Target, the HicB family antitoxin of a type II toxin-antitoxin system from Helicobacter canis: MTINAIIEKDTDGYFAFVPEFKGCVTCAQSHEEAAANITEAAQLYLESLANDERANIASRHTAIVPIEVSQCLNFRD
Binder, an 82-residue helical miniprotein, as it starts: NRMRRLMVQAMKALLLLAKVARAKGDEEILADGVKRFRELETPEEMREFIEIAMNYLRQLGASEEDMQEAERIAREFEEALQ

Predicted starting complex, target first:
Amino acid sequence: MTINAIIEKDTDGYFAFVPEFKGCVTCAQSHEEAAANITEAAQLYLESLANDERANIASRHTAIVPIEVSQCLNFRD
Amino acid sequence: NRMRRLMVQAMKALLLLAKVARAKGDEEILADGVKRFRELETPEEMREFIEIAMNYLRQLGASEEDMQEAERIAREFEEALQ
């Protein structure tokens, strides 16, 4: 089963979270460590779910996609 | 972001608790810890959770190194709360 995690880098390190899991967040000093930590956190979260809740998440088809948005919001027309 | 920093410390406490509980084979403490974590909404609840996790770690006989890590998590939580 696959779910999406988001890893953000800033000056303090790497912050990782799973959008579908409230409170499933971690941080680390490297991308690899953040990915490992958020994977472990997500696994614990999944193990705590009821079987119907896990099945509901597994049936979803989610994706993270790049999209383009206008940078000139005041110049349309 | 204060809320993000607070929740990170609560998650660190849960991950530490899970590590020790698994090593000791205590599935009941592990399950209770995760259930409590999922119910957290406020900074006060997160503080209480960290204290509960520390008590569980003592009950499990966590190593001196792991207890020192738990104490660091608690201190960093209070610093982020300020």

The binder sits on a patch of the antitoxin made of three kinds of surface. Strand residues Glu8, Phe15, Phe17, Val25, Thr26 and Cys27 form one side, loop residues Lys22, Gly23 and Cys24 lie next to them, and helix residues Glu40, Ala41, Leu44, Tyr45, Glu47 and Ser48 form the other side. The patch is therefore greasy in the middle, with acidic residues around it.

Two binder helices do the work. On helix 1, Val8, Met7 and Met11 pack against the strands and loop, while Leu14, Leu15 and Ala18 pack against the target's helix. Arg4 and Arg22 form salt bridges with Glu8 and Glu47. On helix 2, Val34 rests on Leu44 and Ser48, Phe37 on Gly23, and Arg38 on Tyr45.

Nothing here is measured: the structures, and the effect of every sequence change, are computed. The template is the best design so far, and a mutant replaces it only when predicted to be better.

The first mutant is Arg4Glu + Leu30Val. In the template, Arg4, on helix 1, pairs with the target's Glu8 and packs on Phe15; Leu30, on helix 2, only grazes Leu44. The predicted effect is neutral, and the template stays. Glu4 keeps the Phe15 contact but loses the salt bridge, as its negative charge must beside Glu8. Val30 grazes Leu44 as before. The Glu8 pairing seems to add little here, though two changes were made at once.

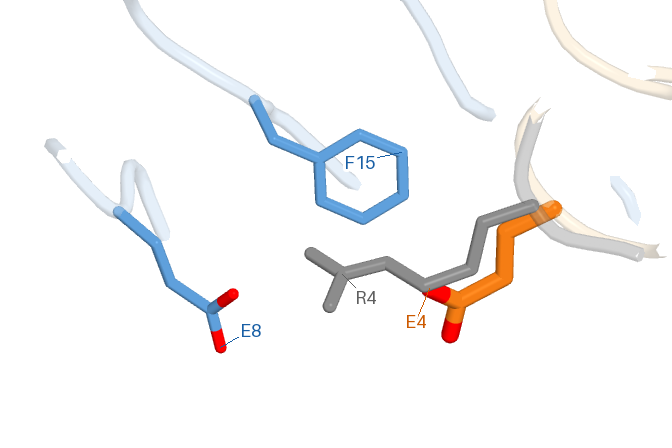
Arg4Glu beside target residues Glu8 and Phe15, with the old side chain in gray, the new one in orange and the target's residues in blue. In every panel, a dashed line is a polar contact in that particular model; the description keeps to bonds found in a majority of the models.

Next comes Lys12Tyr. Lys12 lies on helix 1 and makes only marginal contact with the target's Cys27. The mutant is predicted to bind about as well as the template, which is kept. Tyr12 packs on Thr26 and Cys27 and hydrogen-bonds to the backbone of Cys27. These added contacts bring no predicted gain, and nothing in them says why.

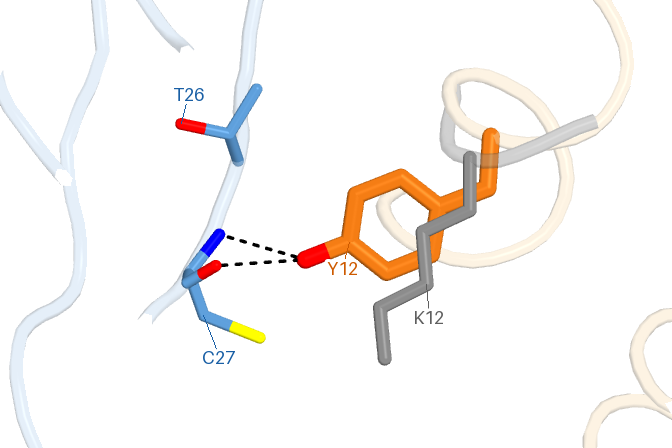
Lys12Tyr beside target residues Thr26 and Cys27.

Val34Leu + Phe37Asp changes two helix 2 positions. Val34 packs on the target's Leu44 and Ser48, and Phe37 on Gly23. Again there is no clear predicted change, and the template stands. Leu34 holds the same two contacts as valine. Asp37 has no lasting contact, and Leu15 lets go of Ala41. Losing Phe37's packing without a penalty suggests that the aromatic ring contributes little, although Leu34 could be masking a cost.

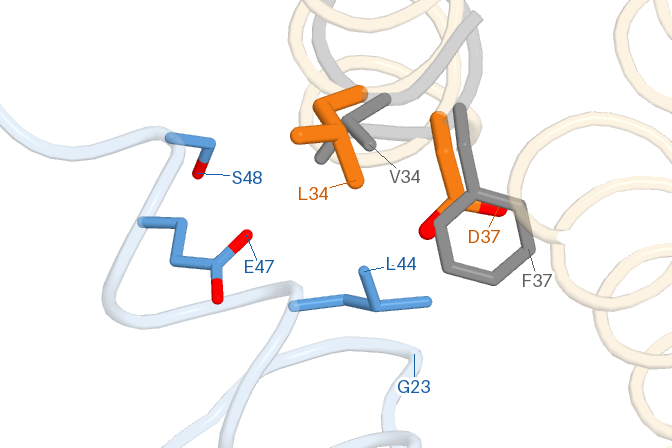
Val34Leu and Phe37Asp, with target residues Gly23, Leu44, Glu47 and Ser48.

Arg4Asn returns to the salt bridge with Glu8, this time alone. Arg4 also packs on Phe15. The predicted effect is neutral, so the template keeps its arginine. Asn4 still packs on Phe15 but, being uncharged, cannot pair with Glu8. With both glutamate and asparagine tolerated, this salt bridge looks dispensable in the model.

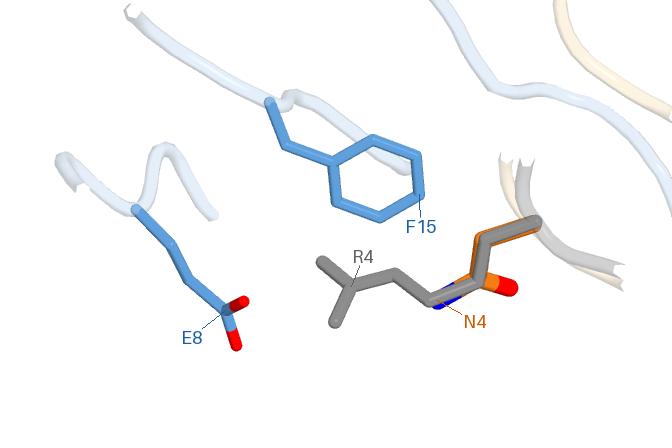
Arg4Asn beside target residues Glu8 and Phe15.

In Leu15Phe, the residue replaced is a helix 1 leucine that packs on the target's Glu40 and Ala41. This mutant is predicted to bind worse, and the template is unchanged. Phe15 of the binder keeps both contacts and adds Leu44, but Met11 loses Cys24 and Val34 loses Leu44. The larger aromatic side chain probably crowds its neighbors, costing more than it brings.

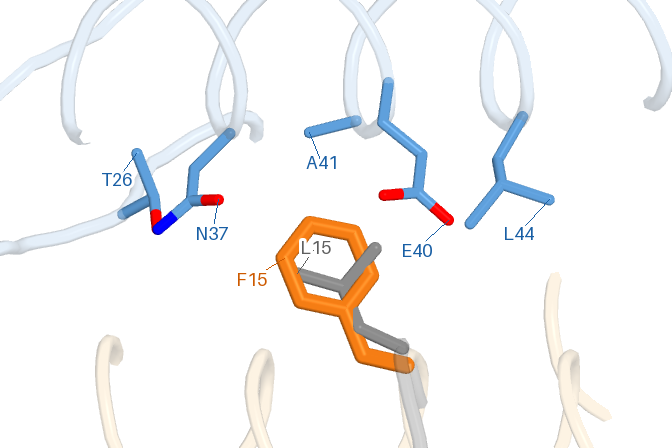
Leu15Phe, with target residues Thr26, Asn37, Glu40, Ala41 and Leu44.

Arg22Lys swaps one basic residue for another near the end of helix 1, where Arg22 forms a salt bridge with the target's Glu47. The predicted effect is neutral; the template remains. Lys22 of the binder makes the same salt bridge, which fits the idea that positive charge is what counts at this position.

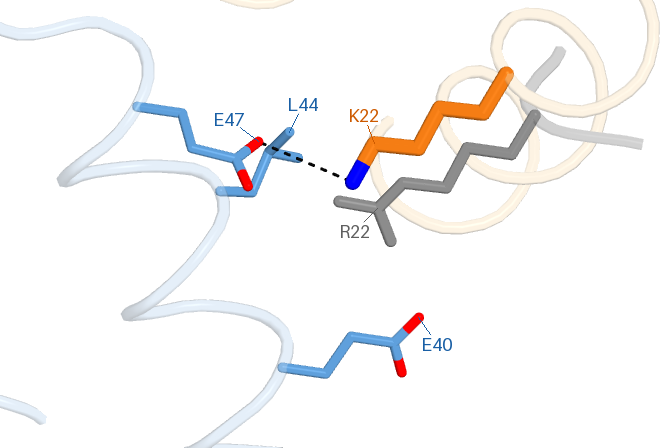
Arg22Lys, with target residues Glu40, Leu44 and Glu47.

Met11Arg falls in the middle of helix 1, where Met11 packs on the target's Cys24, Val25 and Ala41. The predicted effect is strongly negative, and the template holds. The model cannot place Arg11 with any certainty, so no new contact can be credited to it. A likely reason is that a charged side chain is poorly suited to a greasy pocket that methionine fills well.

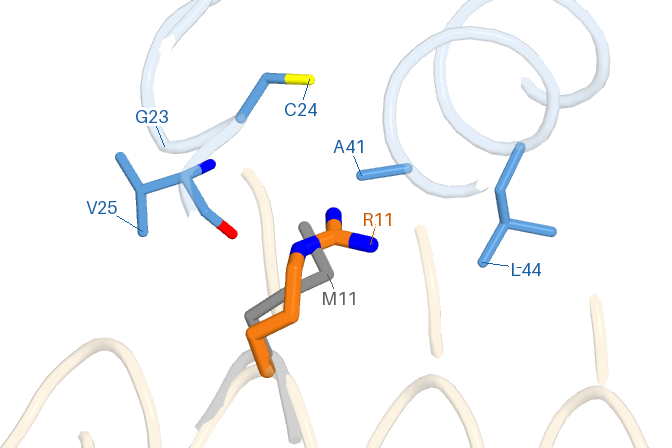
Met11Arg, with target residues Gly23, Cys24, Val25, Ala41 and Leu44.

Val8Met + Arg38Tyr alters both helices. Val8 packs on the target's Phe15, Val25, Thr26 and Cys27, while Arg38 packs on Tyr45. The mutant is predicted to bind worse than the template, which carries on. Neither Met8 nor Tyr38 settles into a reliable position. Methionine is longer than valine and may fit less well against the strands, but this pair cannot show which substitution does the harm.

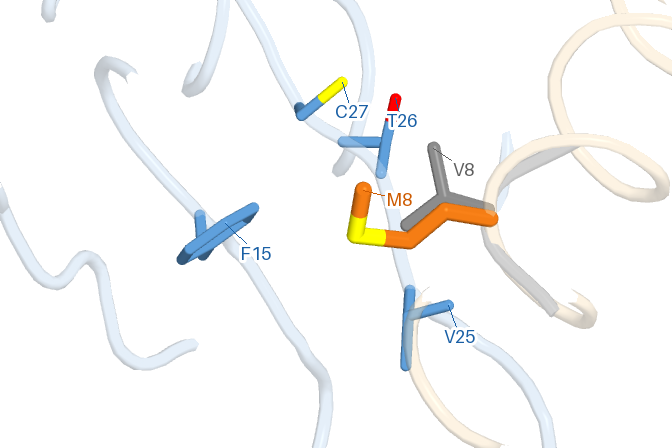
Val8Met beside target residues Phe15, Val25, Thr26 and Cys27.

Met7Ala trims a helix 1 side chain that packs on the target's Gly23 and Val25. No real change is predicted, and the template stays. Ala7 is too small to do more than graze Val25. Met7 evidently matters far less in the model than Met11, one helical turn further along.

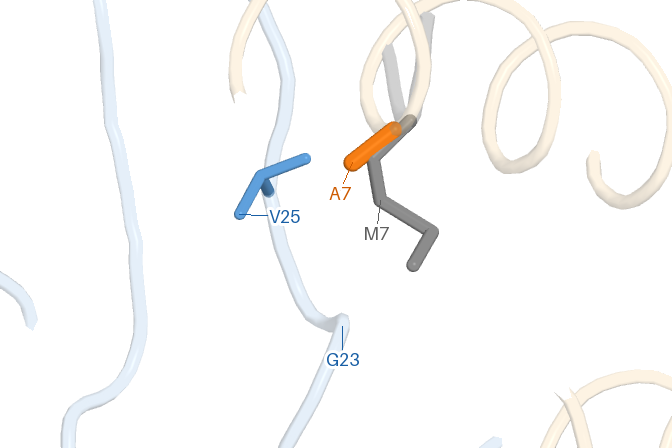
Met7Ala beside target residues Gly23 and Val25.

Arg38His takes up position 38 on its own; Arg38 packs on the target's Tyr45. The predicted effect is negative, so arginine stays. His38 still packs on Tyr45 and even gains a hydrogen bond to Ser48. The contacts therefore don't explain the loss, though histidine is shorter than arginine and mostly uncharged, which may count against it near acidic residues.

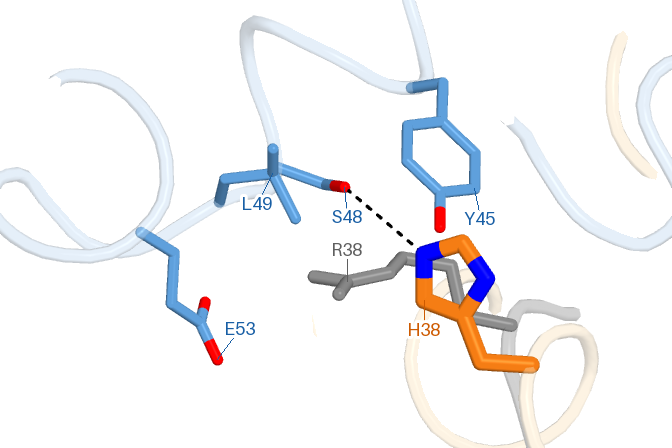
Arg38His, with target residues Tyr45, Ser48, Leu49 and Glu53.

Leu14Met + Arg38Tyr pairs a helix 1 substitution with another at position 38. Leu14 packs on the target's Leu44, Arg38 on Tyr45. This mutant is also predicted to bind worse, and the template is retained. Tyr38 now packs on Gly23, Cys24 and Tyr45 and hydrogen-bonds to the backbone of Ala41. Met14, however, only grazes Leu44, and Leu15 loses Ala41. Lost positive charge at position 38 is one possible reason, but the two substitutions cannot be separated.

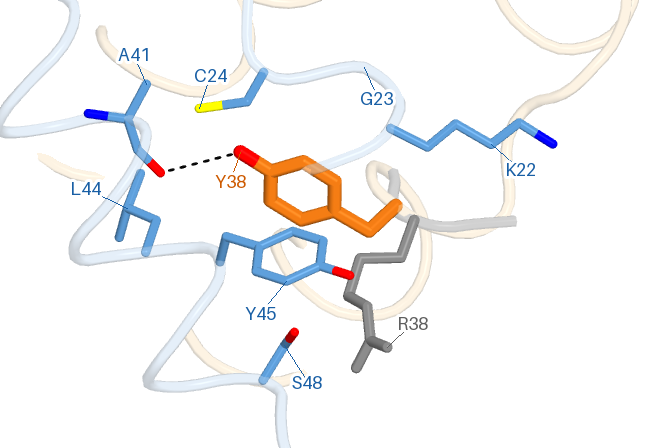
Arg38Tyr, with target residues Lys22, Gly23, Cys24, Ala41, Leu44, Tyr45 and Ser48.

Ala31Leu + Val34Ala moves bulk from one helix 2 position to another. Ala31 has no lasting contact, whereas Val34 packs on the target's Leu44 and Ser48. The predicted effect is positive, and this mutant becomes the template. Leu31 packs on Glu47, Ala34 keeps Leu44, and Arg38 now also reaches Ser48 and Leu49. Val8 loses Thr26 and Ala18 loses Leu44. The smaller residue at 34 may give its neighbors room, but the credit belongs to the pair.

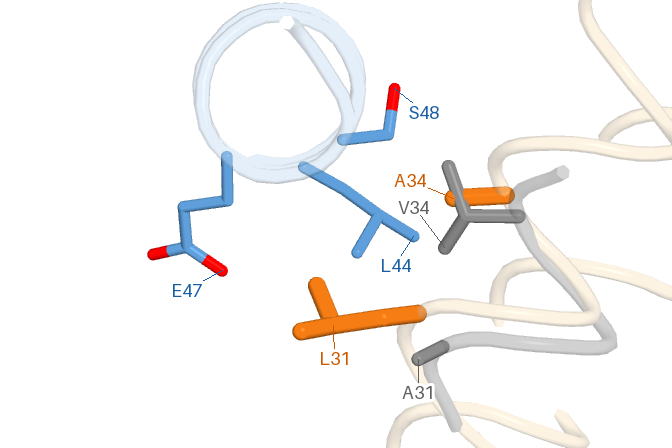
Val34Ala and Ala31Leu, with target residues Leu44, Glu47 and Ser48.

On the new template, Lys12Ile + Leu14Ile changes two helix 1 positions. Lys12 grazes the target's Cys27, and Leu14 packs on Leu44. The mutant is predicted to bind worse, and the template is kept. Ile12 has no lasting contact. Ile14 stays on Leu44, while Val8 regains Thr26 and Ala18 regains Leu44. The contacts give no reason for the drop; isoleucine's branched shape, less favorable in helices than leucine's, may play a part.

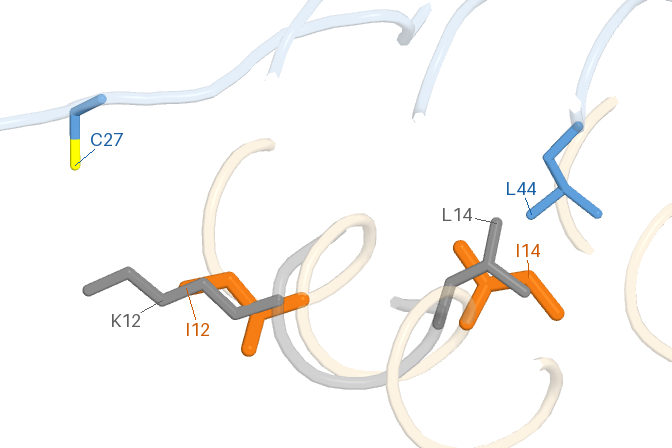
Leu14Ile and Lys12Ile, with target residues Cys27 and Leu44.

Leu14Ala tests the same leucine, which packs on the target's Leu44, by itself. The predicted effect is negative, and Leu14 remains. Ala14 barely reaches Leu44, and Leu30 loses its hold there too, although Ala18 picks up Leu44 and Val8 picks up Thr26. Less greasy surface buried against Leu44 is a plausible cause.

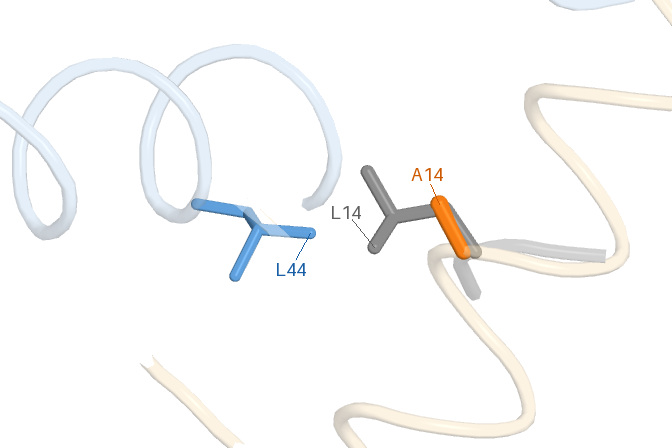
Leu14Ala beside target residue Leu44.

Gln59Glu lies on helix 3, away from the interface, where Gln59 has no lasting contact with the target. The predicted effect is neutral, and the template stays. Glu59 touches nothing either, as its location would suggest.

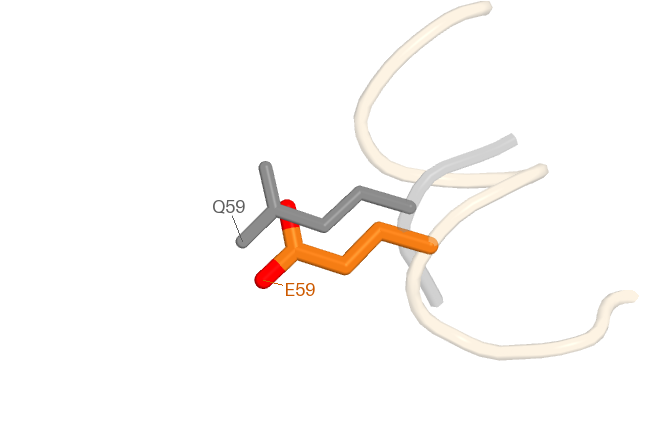
Gln59Glu, with no target residue close enough to be drawn.

Leu31Asn + Glu41Ser revisits the leucine that packs on the target's Glu47 and adds a loop position, Glu41, which grazes Lys22. The mutant is predicted to bind worse than the template, which is unchanged. Neither Asn31 nor Ser41 makes a lasting contact, though Val8 regains Thr26. Both lost contacts could matter: asparagine is smaller and more polar than leucine, and serine lacks the charge that suits Lys22.

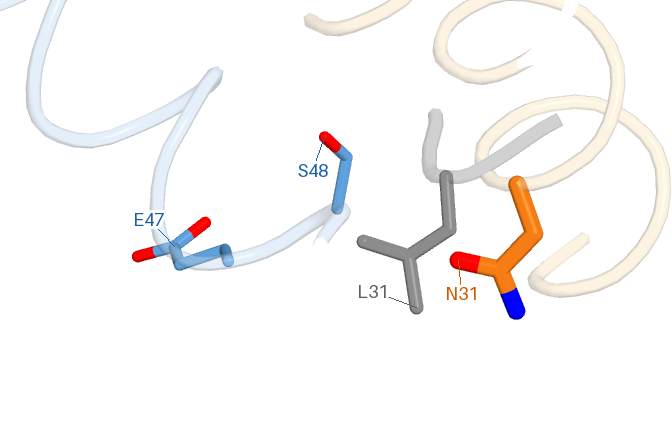
Leu31Asn, with target residues Glu47 and Ser48.

Lys12Met returns to position 12, where lysine grazes the target's Cys27. Its predicted effect is neutral, and the template keeps lysine. Met12 grazes Thr26 instead. One marginal contact has replaced another, consistent with a position at the rim.

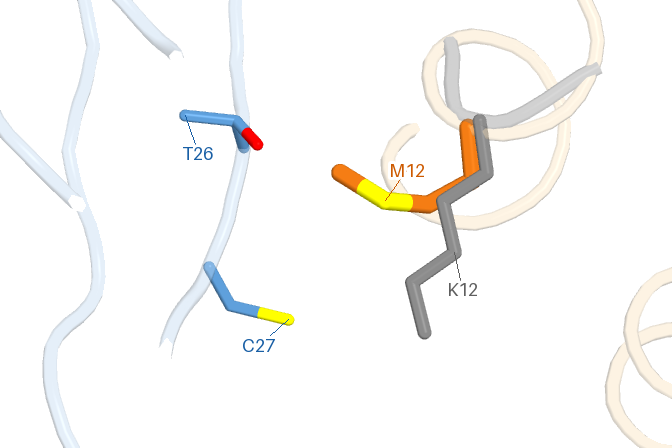
Lys12Met beside target residues Thr26 and Cys27.

Phe37Gln replaces the helix 2 phenylalanine that packs on the target's Gly23. This mutant is predicted to bind better and becomes the template. Gln37 hydrogen-bonds to the backbone of Gly23, and Ala18 gains Leu44, while Met11 gives up Cys24. A polar side chain able to hydrogen-bond probably suits this exposed loop better than an aromatic ring.

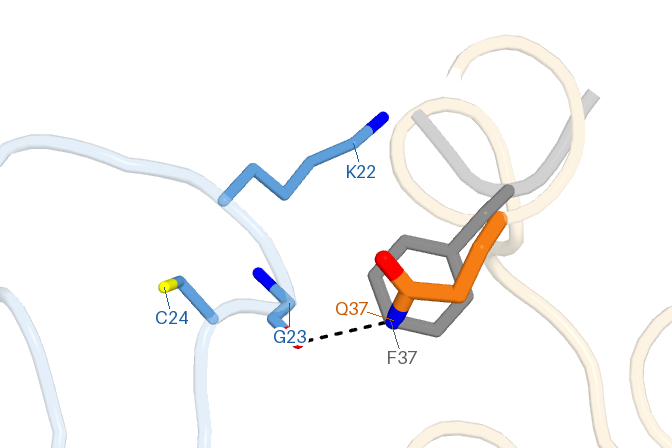
Phe37Gln, with target residues Lys22, Gly23 and Cys24.

Leu14Ala + Glu41Asp combines a substitution seen before with a new one in the loop. In the current template, Leu14 packs on the target's Leu44, and Glu41 forms a salt bridge with Lys22. The predicted effect is positive, and the mutant is the new template. Asp41 keeps the salt bridge, and Met11 recovers Cys24 but loses Val25. Ala14 only grazes Leu44, Leu30 loses it, and Met7 loses Gly23. Leu14Ala alone was negative on an earlier template, so either Asp41 or the changed surroundings, including Gln37, may account for the difference.

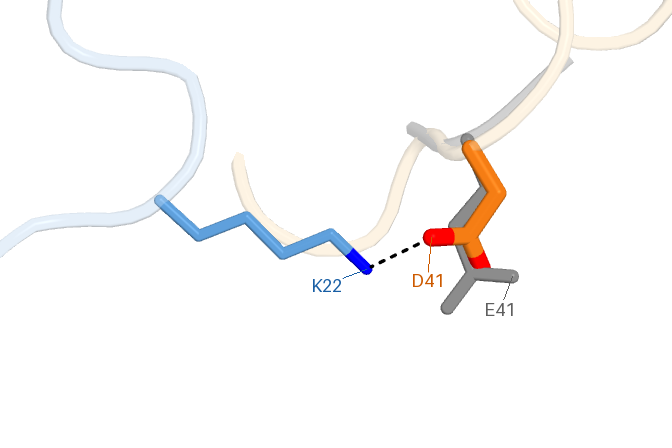
Glu41Asp beside target residue Lys22.

That last mutant is the overall best, predicted to bind far better than the starting design. It carries Leu14Ala, Ala31Leu, Val34Ala, Phe37Gln and Glu41Asp.

Final binder: NRMRRLMVQAMKAALLLAKVARAKGDEEILLDGAKRQRELDTPEEMREFIEIAMNYLRQLGASEEDMQEAERIAREFEEALQ

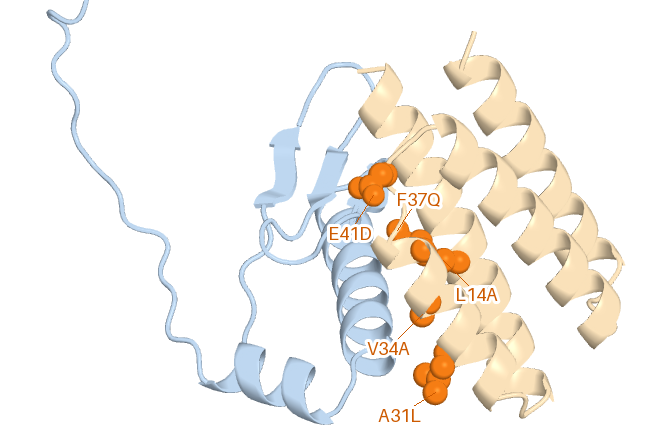
The whole final complex, with the target in pale blue, the binder in pale orange and the side chains that differ from the start as orange spheres.

What does this target want from a binder? The predictions favor a greasy core on helix 1. Position 11 calls for an uncharged, flexible side chain such as methionine against Cys24 and Ala41, and arginine there is the clearest thing to avoid. Position 15 favors leucine over the bulkier phenylalanine. Valine at 8 fits the strands, though the case against methionine rests on a paired change. Position 14 depends on context: alanine is unfavorable alone but acceptable in the final combination.

On helix 2, the predictions favor leucine at 31 with alanine at 34, a benefit known only for the pair. Position 37 does best with glutamine, which bonds to the backbone of Gly23; aspartate, tested alongside another change, brought no gain. Arginine should stay at 38, where in the final model it packs on Tyr45 and Leu49, hydrogen-bonds to Ser48 and pairs with Glu53. Histidine is predicted to be worse, and tyrosine appeared only in pairs that lost.

Charge helps most plausibly where it meets its opposite: a basic residue at 22 for Glu47, and an acidic one at 41 for Lys22. The pairing of Arg4 with Glu8 looks optional, and positions 7 and 12 tolerate change. Extra contacts alone are a poor guide, since several mutants gained them without any predicted benefit.